# Antibody swaps against TFB5

The target is general transcription and DNA repair factor IIH subunit TFB5 from Neocallimastigaceae: MVKAQKGALIEVSDPTVKSVLLELDDEHHFIIKDLDETHVFVNSIAVDMIRDKLDKIMEDNTYKILEE

The starting Fv, numbered sequentially along each chain (H: heavy, L: light): VH: QVQLVESGGNVVQPGRSLRLSCTASGFTFSDSQMHWVRQAPDKGLEWVAIIFRNVSKQFYADSVKGRFTISRDNSKDTLYLQMNSLRAEDTAVYYCAKDGDDYDIYTYMDVWGQGTTVTVSS VL: DIQMTQSPSTLSASVGDRVTITCRASQSIRYGLAWYQQKPGKAPKLLIYKASTLQSGVPSRFSGSGSGTEFTLTISGLQPDDFATYYCQQQKRLYTFGQGTKVEIK

Predicted starting complex, target first:
């Protein structure tokens, strides 16, 4: 049986928003992969924490979480 | 039992296009992220592209961005690499590789095909 | 972009030797490193992932260590089957392989 991969892709509106994610990652270590200027792949366990922290900092529609 | 088989390698002139295929068996293809990796003659490994299980998301090495397209057909358990505007430096053995299934180790390539050879020469 | 530098590029060793290969990242990749073995004319084979975890079926004479920017692959008690080229690979920022280390057995 092939194990399902458990990650989520975060798409941000621009590289400045991604810089905020990178700063959060320095403390919380949730990024599995840094993919390009507007995309990171994270452990799905961290999604709720990331959403909570970004919602306090960012305006609406600055990021989208895509579950894998 | 897990197996990947590449095909479609050929000798072509610069500026031409080529499409590689990779047929998968022995695992649930649709549940896996997939990669292309290449190796020029007597050179090291170079990562080329990844496609996530969500077929709308693909990422590329800078050396091929805009020229190569990775895609998949889950109904055929097949991965593709469309290579346009080929250059001499694209000459390599091209491997497809399966990403690992454990989210703690998404970045390792645990199963590789045997490769297909692309030669771009005048 | 994260560059991966391996050393040495080539080494010669005898059966039974302890061999160490080093991989350095241009910036911290924490534990996001894998080691692969490649024999001539064959596809690469995963040896070690997450810096130190041995892939299933890989002999225990292989071990990996390190974190951040400096990583090592060690072969304790080199065997004739270990003649190969070894590659490290980072996965923190897309994917980058080191240039490879060829191990030649005397």

Every structure and binding effect described here is a computed prediction, not a measurement.

## Candidate 1: S to Y at position H:32, G to T at position H:100

Neither H:S32 in CDR-H1 nor H:G100 in CDR-H3 touches the target steadily. Enlarging both is predicted to be neutral, so the starting design stays. Neither replacement finds a lasting partner, although L:Y95 gains a hydrogen bond to target K33.

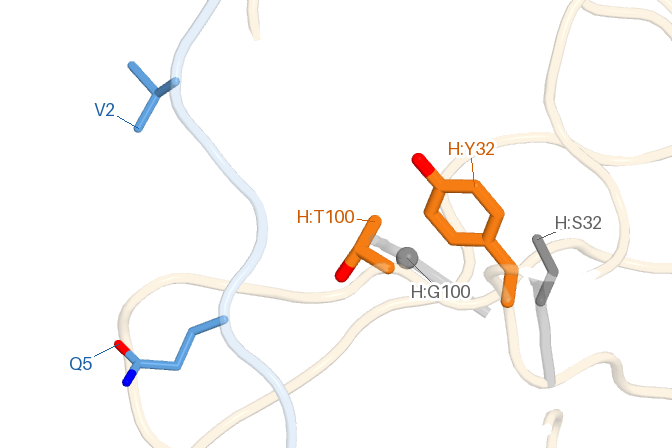
The H:32 and H:100 swaps near target V2 and Q5, with old side chains gray, new ones orange and target residues blue. Dashes in these pictures mark polar contacts in a single prediction; only those that persist from model to model count as bonds in the text.

## Candidate 2: F to L at position H:27, K to I at position L:92

H:F27 has no regular target contact, while L:K92 in CDR-L3 hydrogen-bonds to target D34, backbone to backbone. The candidate scores level with the start and is dropped. H:L27 makes no steady contact either, and L:I92 keeps the backbone bond, which needs no particular side chain.

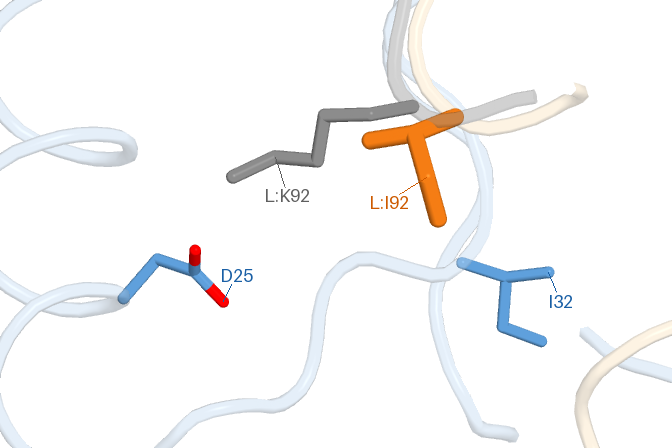
K to I at position L:92, with target D25 and I32.

## Candidate 3: S to Y at position H:32, Q to I at position H:33, G to A at position L:32

H:S32 and L:G32 lack stable contacts, and H:Q33 only grazes target F41 and E68. This combination is predicted to be beneficial and becomes the best design so far.

H:I33 rests against target F41, and L:R30 now leans on target H29. H:Y32 and L:A32 find no partner. A greasier side chain beside an aromatic ring plausibly helps, but no candidate tests that swap alone.

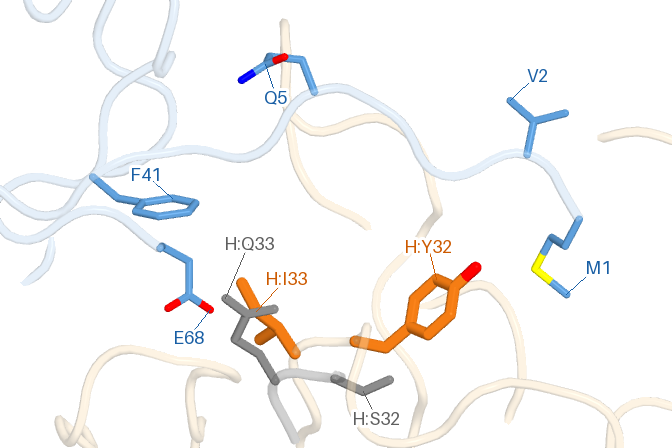
The H:32 and H:33 swaps, with target M1, V2, Q5, F41 and E68.

## Candidate 4: R to A at position L:30, L to P at position L:94

L:R30 in CDR-L1 forms a salt bridge with target D25 and hydrogen-bonds and stacks with H29. L:L94 bonds to the backbone of target D34 and lies against L35.

The pair scores far below the best design so far, and no reliable complex emerges. Alanine cannot form the salt bridge, and proline lacks a backbone NH and restricts the loop, so either could be responsible.

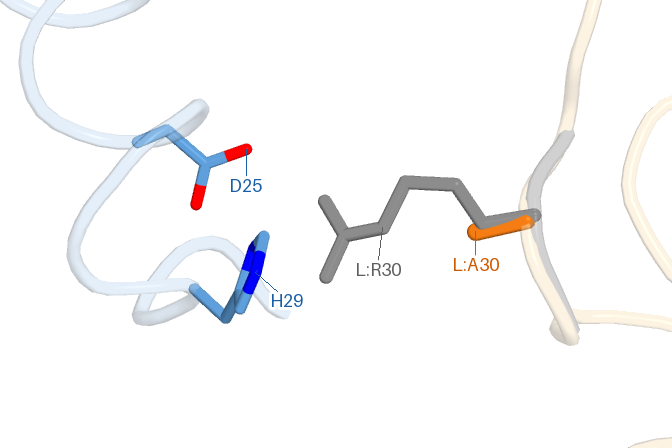
R to A at position L:30, overlaid on the earlier pose, with target D25 and H29.

## Candidate 5: Q to E at position L:91, R to K at position L:93

L:Q91 makes a backbone hydrogen bond to target K33. L:R93 lies against target D34 and forms a salt bridge with it. The candidate is predicted to bind better, and both swaps carry forward.

L:E91 keeps its bond, while L:K93 stays against D34 without the bridge. These contacts do not explain the gain, though an acid near target K33 may be favorable.

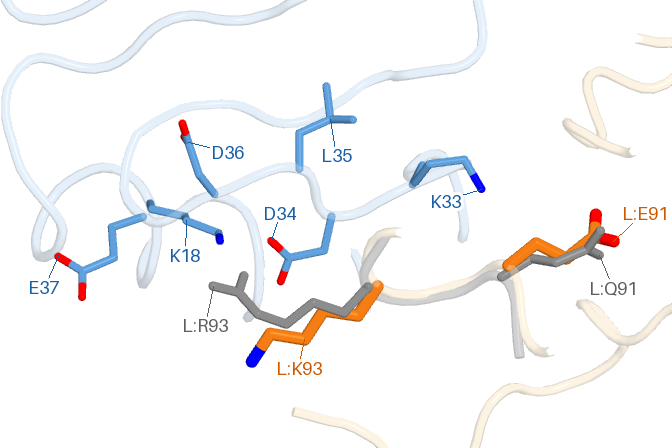
The L:91 and L:93 swaps, with target K18 and K33 through E37.

## Candidate 6: R to G at position H:53, I to E at position H:105

H:R53 in CDR-H2 hydrogen-bonds to the backbones of target Q5 and E68 and makes a salt bridge with E68. H:I105 sits against target I32. The predicted effect is neutral, and neither swap is kept.

H:G53 retains only a backbone bond to E68, and H:E105 just brushes I32. H:Y32 reaches target K3, while L:R30 loses its bridge to D25 and its bond to H29. Apparently these long side chains matter less than their contacts suggest, unless the effects offset each other.

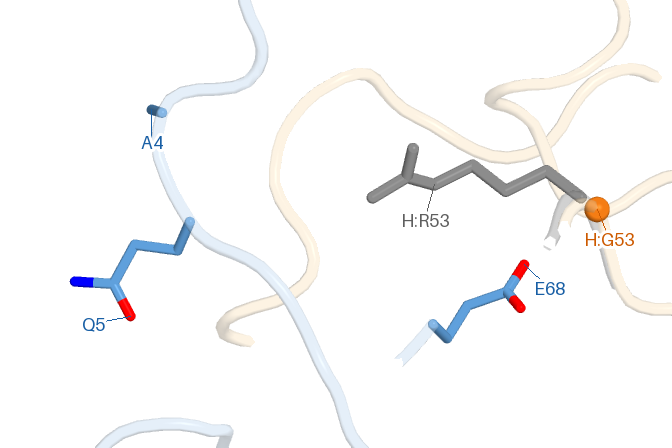
R to G at position H:53, with target A4, Q5 and E68.

## Candidate 7: D to E at position H:104, I to G at position H:105

H:D104 has no steady partner, and H:I105 contacts target I32. Swapping both is predicted to be beneficial, giving a new best design so far.

H:E104 skims target K6, I32 and N43, and H:G105 skims K6, I32 and F41. The larger changes lie elsewhere: H:D31 and H:D99 form salt bridges with target K3 and K6 respectively, though H:R53 loses its bond to Q5. Glycine may let CDR-H3 settle so that these acids reach the lysines.

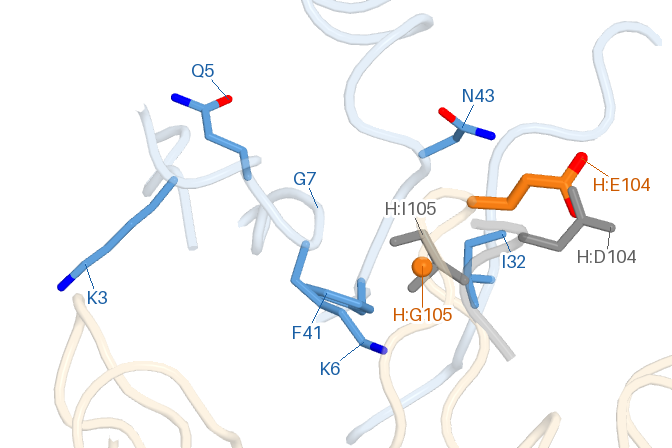
The H:104 and H:105 swaps, with target K3, Q5, K6, G7, I32, F41 and N43.

## Candidate 8: Y to K at position H:106, L to I at position L:94

H:Y106 covers target I32 and makes a backbone hydrogen bond to K6. L:L94 holds target D34 and L35. This candidate is predicted to bind worse and is set aside.

L:I94 preserves its contacts, but H:K106 has none, and the bridges to target K3 and K6 disappear. The new lysine is the likelier culprit, replacing a ring with positive charge near target K6.

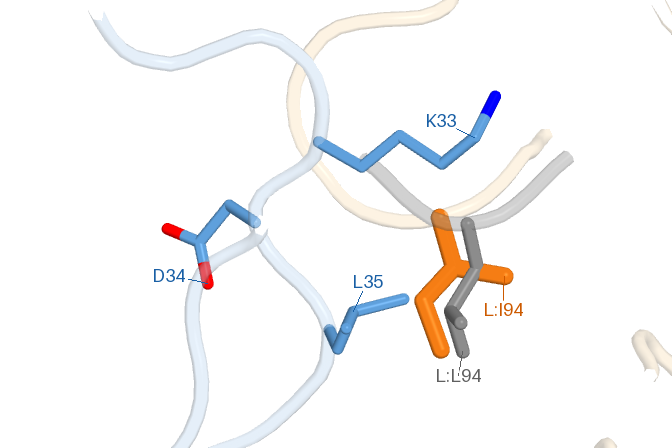
L to I at position L:94, with target K33, D34 and L35.

## Candidate 9: K to L at position H:57, F to L at position H:59

In CDR-H2, H:K57 lies along target L9 and pairs with E11, while H:F59 nestles against L35, D36 and H39. The two leucines are predicted to be strongly deleterious.

The binder shifts. H:L57 touches target L9 and H39, H:L59 keeps only L35, and H:F52 and H:R53 lose contacts with E68. New contacts elsewhere apparently cannot replace the charge pair and the broad ring.

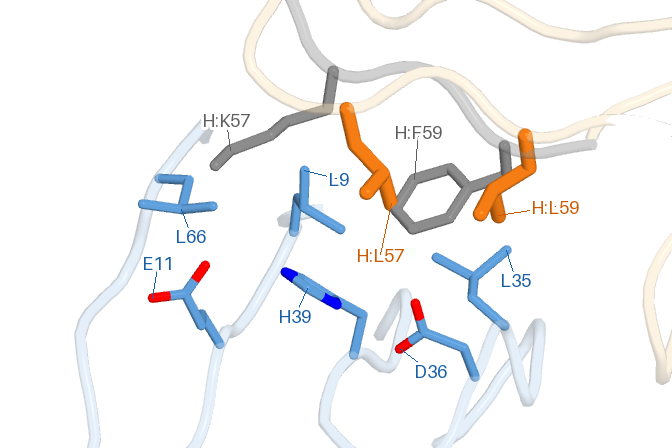
The H:57 and H:59 swaps, with target L9, E11, L35, D36, H39 and L66.

## Candidate 10: F to Y at position H:52, Y to Q at position L:95

H:F52 sits among target L35, F41 and E68. L:Y95 lies along target K33 and hydrogen-bonds to it. The result scores far below the best design so far, with no dependable binding arrangement. An added hydroxyl may fit poorly at the largely hydrophobic H:52 site, or glutamine may lack the surface to support K33.

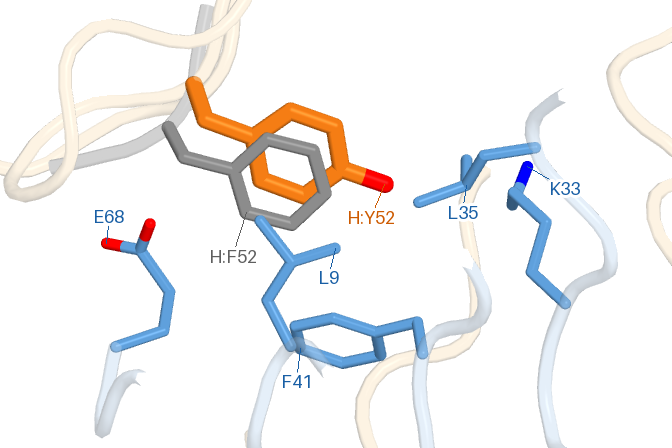
F to Y at position H:52, with target L9, K33, L35, F41 and E68.

## Candidate 11: G to T at position H:105, K to R at position L:93

H:G105 lightly touches target K6, I32 and F41, and L:K93 rests on D34. These swaps are predicted to be deleterious and are dropped.

L:R93 regains the bridge to D34 but approaches the like-charged target K18. H:T105 only grazes I32, and the bridges to K3 and K6 vanish, along with the H:Y106 bond to K6. Both charge repulsion and a less adaptable CDR-H3 could contribute.

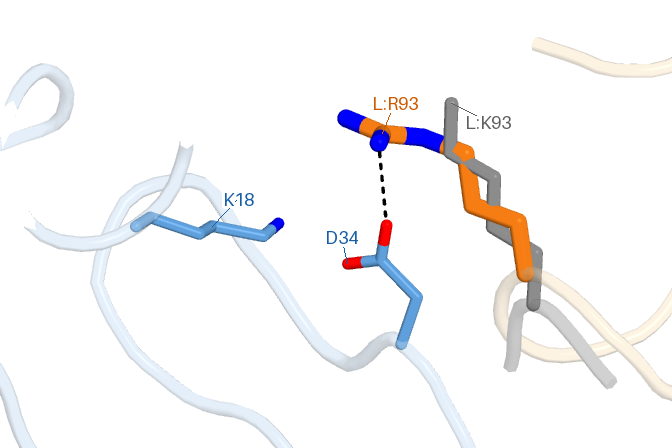
K to R at position L:93, with target K18 and D34.

## Candidate 12: R to K at position H:53, G to Y at position H:105, Y to W at position L:95

H:R53 bonds to the backbones of target A4 and E68 and bridges to E68. H:G105 skims target K6, I32 and F41, and L:Y95 holds K33. The trio is predicted to bind much worse.

H:K53 stays against E68 without the bridge, H:Y105 brushes target H29 and I32, and L:W95 adds L35 but loses the hydrogen bond. L:K92 gains a bridge to target D25, while those to K3 and K6 break. Since candidate 6 tolerates glycine at H:53, the bulkier swaps look more suspect.

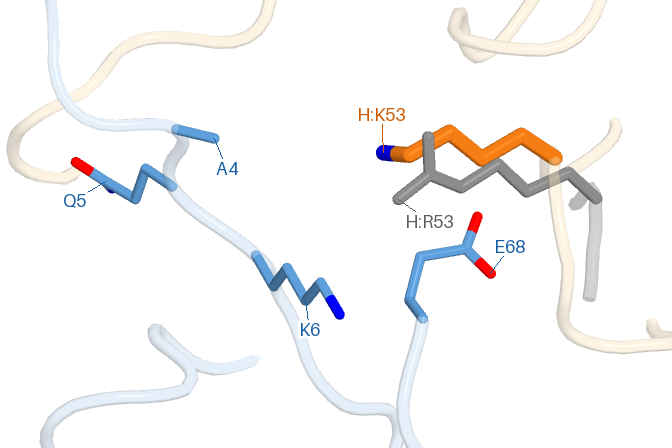
R to K at position H:53, with target A4, Q5, K6 and E68.

## Candidate 13: F to Y at position H:52, F to I at position H:59, D to P at position H:99

The phenylalanines flank target L35, and H:D99 pairs with target K6. Replacing all three is predicted to be highly deleterious, leaving no trustworthy model of the complex. Altered packing and a lost salt bridge are both plausible causes.

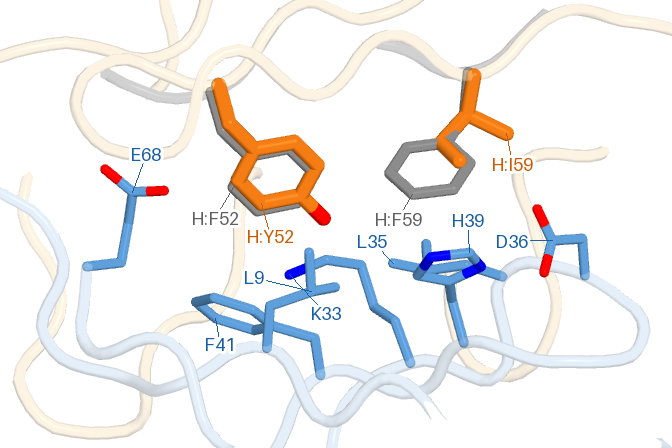
The H:52 and H:59 swaps, with target L9, K33, L35, D36, H39, F41 and E68.

## Candidate 14: V to H at position H:55, D to E at position H:101

H:V55 contacts target L66 and E68, with a backbone bond to E68. H:D101 hardly reaches target K6. The candidate scores below the best design so far.

H:H55 keeps only L66, while H:E101 meets target Q5 and bonds to the G7 backbone. H:N54 also leaves E68, and H:D31 leaves K3. Losing hold of both target ends probably outweighs the added contacts.

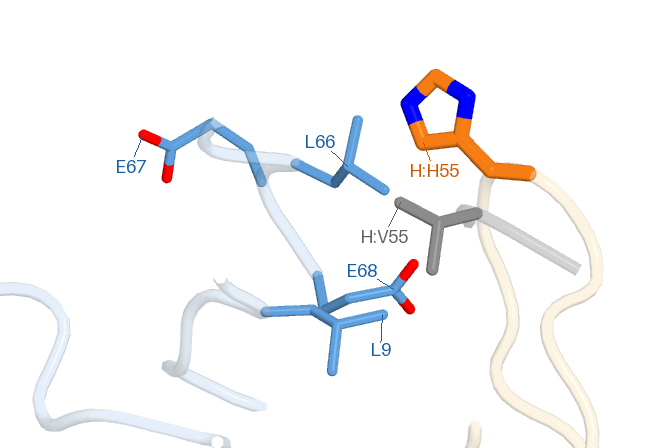
V to H at position H:55, with target L9, L66, E67 and E68.

## Candidate 15: F to Y at position H:59, G to L at position H:100

H:F59 touches target L35, D36 and H39, and the H:G100 backbone bonds to target K6. This pair is predicted to bind far worse.

H:Y59 gains a hydrogen bond to D36 but gives up H39. H:L100 has no steady contact, and H:D31 and H:N54 lose their grip on target K3 and E68. Leucine may crowd the loop, so the hydroxyl cannot be blamed alone.

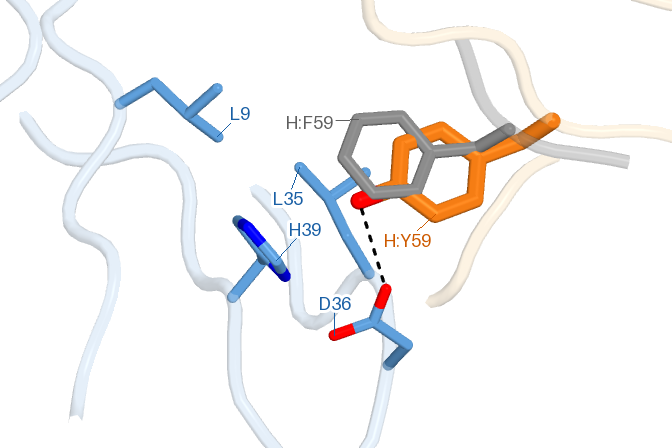
F to Y at position H:59, with target L9, L35, D36 and H39.

## Candidate 16: F to P at position H:59, Y to K at position H:106

H:F59 covers target L35, D36 and H39, while H:Y106 engages K6 and I32. The candidate scores far below the best design so far and yields no credible docking. Both aromatic contacts are removed, and proline may also distort the backbone.

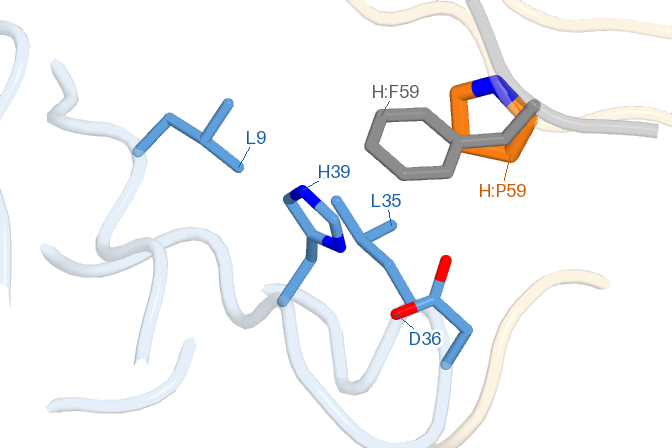
F to P at position H:59, with target L9, L35, D36 and H39.

## The final design and what this target wants

Candidate 7 is the overall best, combining the swaps from candidates 3, 5 and 7. Its interface is modelled with confidence, and it is predicted to bind far better than the start.

Final sequence: VH: QVQLVESGGNVVQPGRSLRLSCTASGFTFSDYIMHWVRQAPDKGLEWVAIIFRNVSKQFYADSVKGRFTISRDNSKDTLYLQMNSLRAEDTAVYYCAKDGDDYEGYTYMDVWGQGTTVTVSS VL: DIQMTQSPSTLSASVGDRVTITCRASQSIRYALAWYQQKPGKAPKLLIYKASTLQSGVPSRFSGSGSGTEFTLTISGLQPDDFATYYCQQEKKLYTFGQGTKVEIK

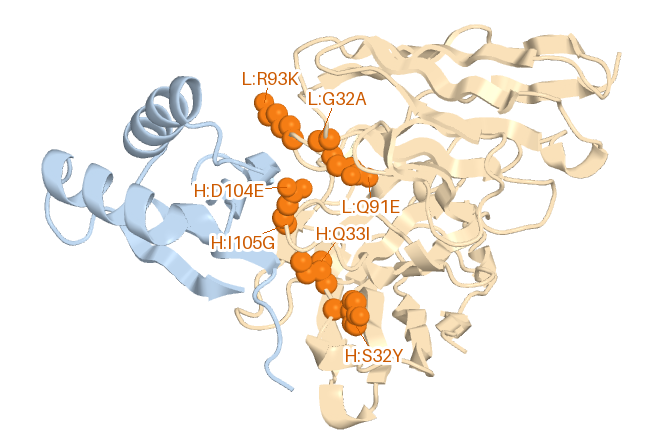
The final complex, with the target pale blue, the binder pale orange and side chains that differ from the start as orange spheres.

The predictions favor aromatic cover for the target's hydrophobic residues: H:F52 and H:F59 around L35, F41 and H39, and H:Y106 on I32. L:Y95 supports target K33, and the backbones of L:92 and L:94 pair with target D34. CDR-H2 positions H:53 to H:55 hold the target's final residue, E68, with valine preferred at H:55.

They also favor matched charges: acids at H:31 and H:99 for target K3 and K6, and bases at H:57 and L:30 for target E11 and D25. Glycines at H:100 and H:105 appear to suit the loop around target K6. H:I33 and the L:E91 and L:K93 pair accompany predicted gains.

Avoid replacing the interface aromatics, putting proline at contact positions, adding lysine at H:106 or adding bulk at H:105 in this final loop. Every candidate changes several residues, so these preferences remain inferences about individual positions.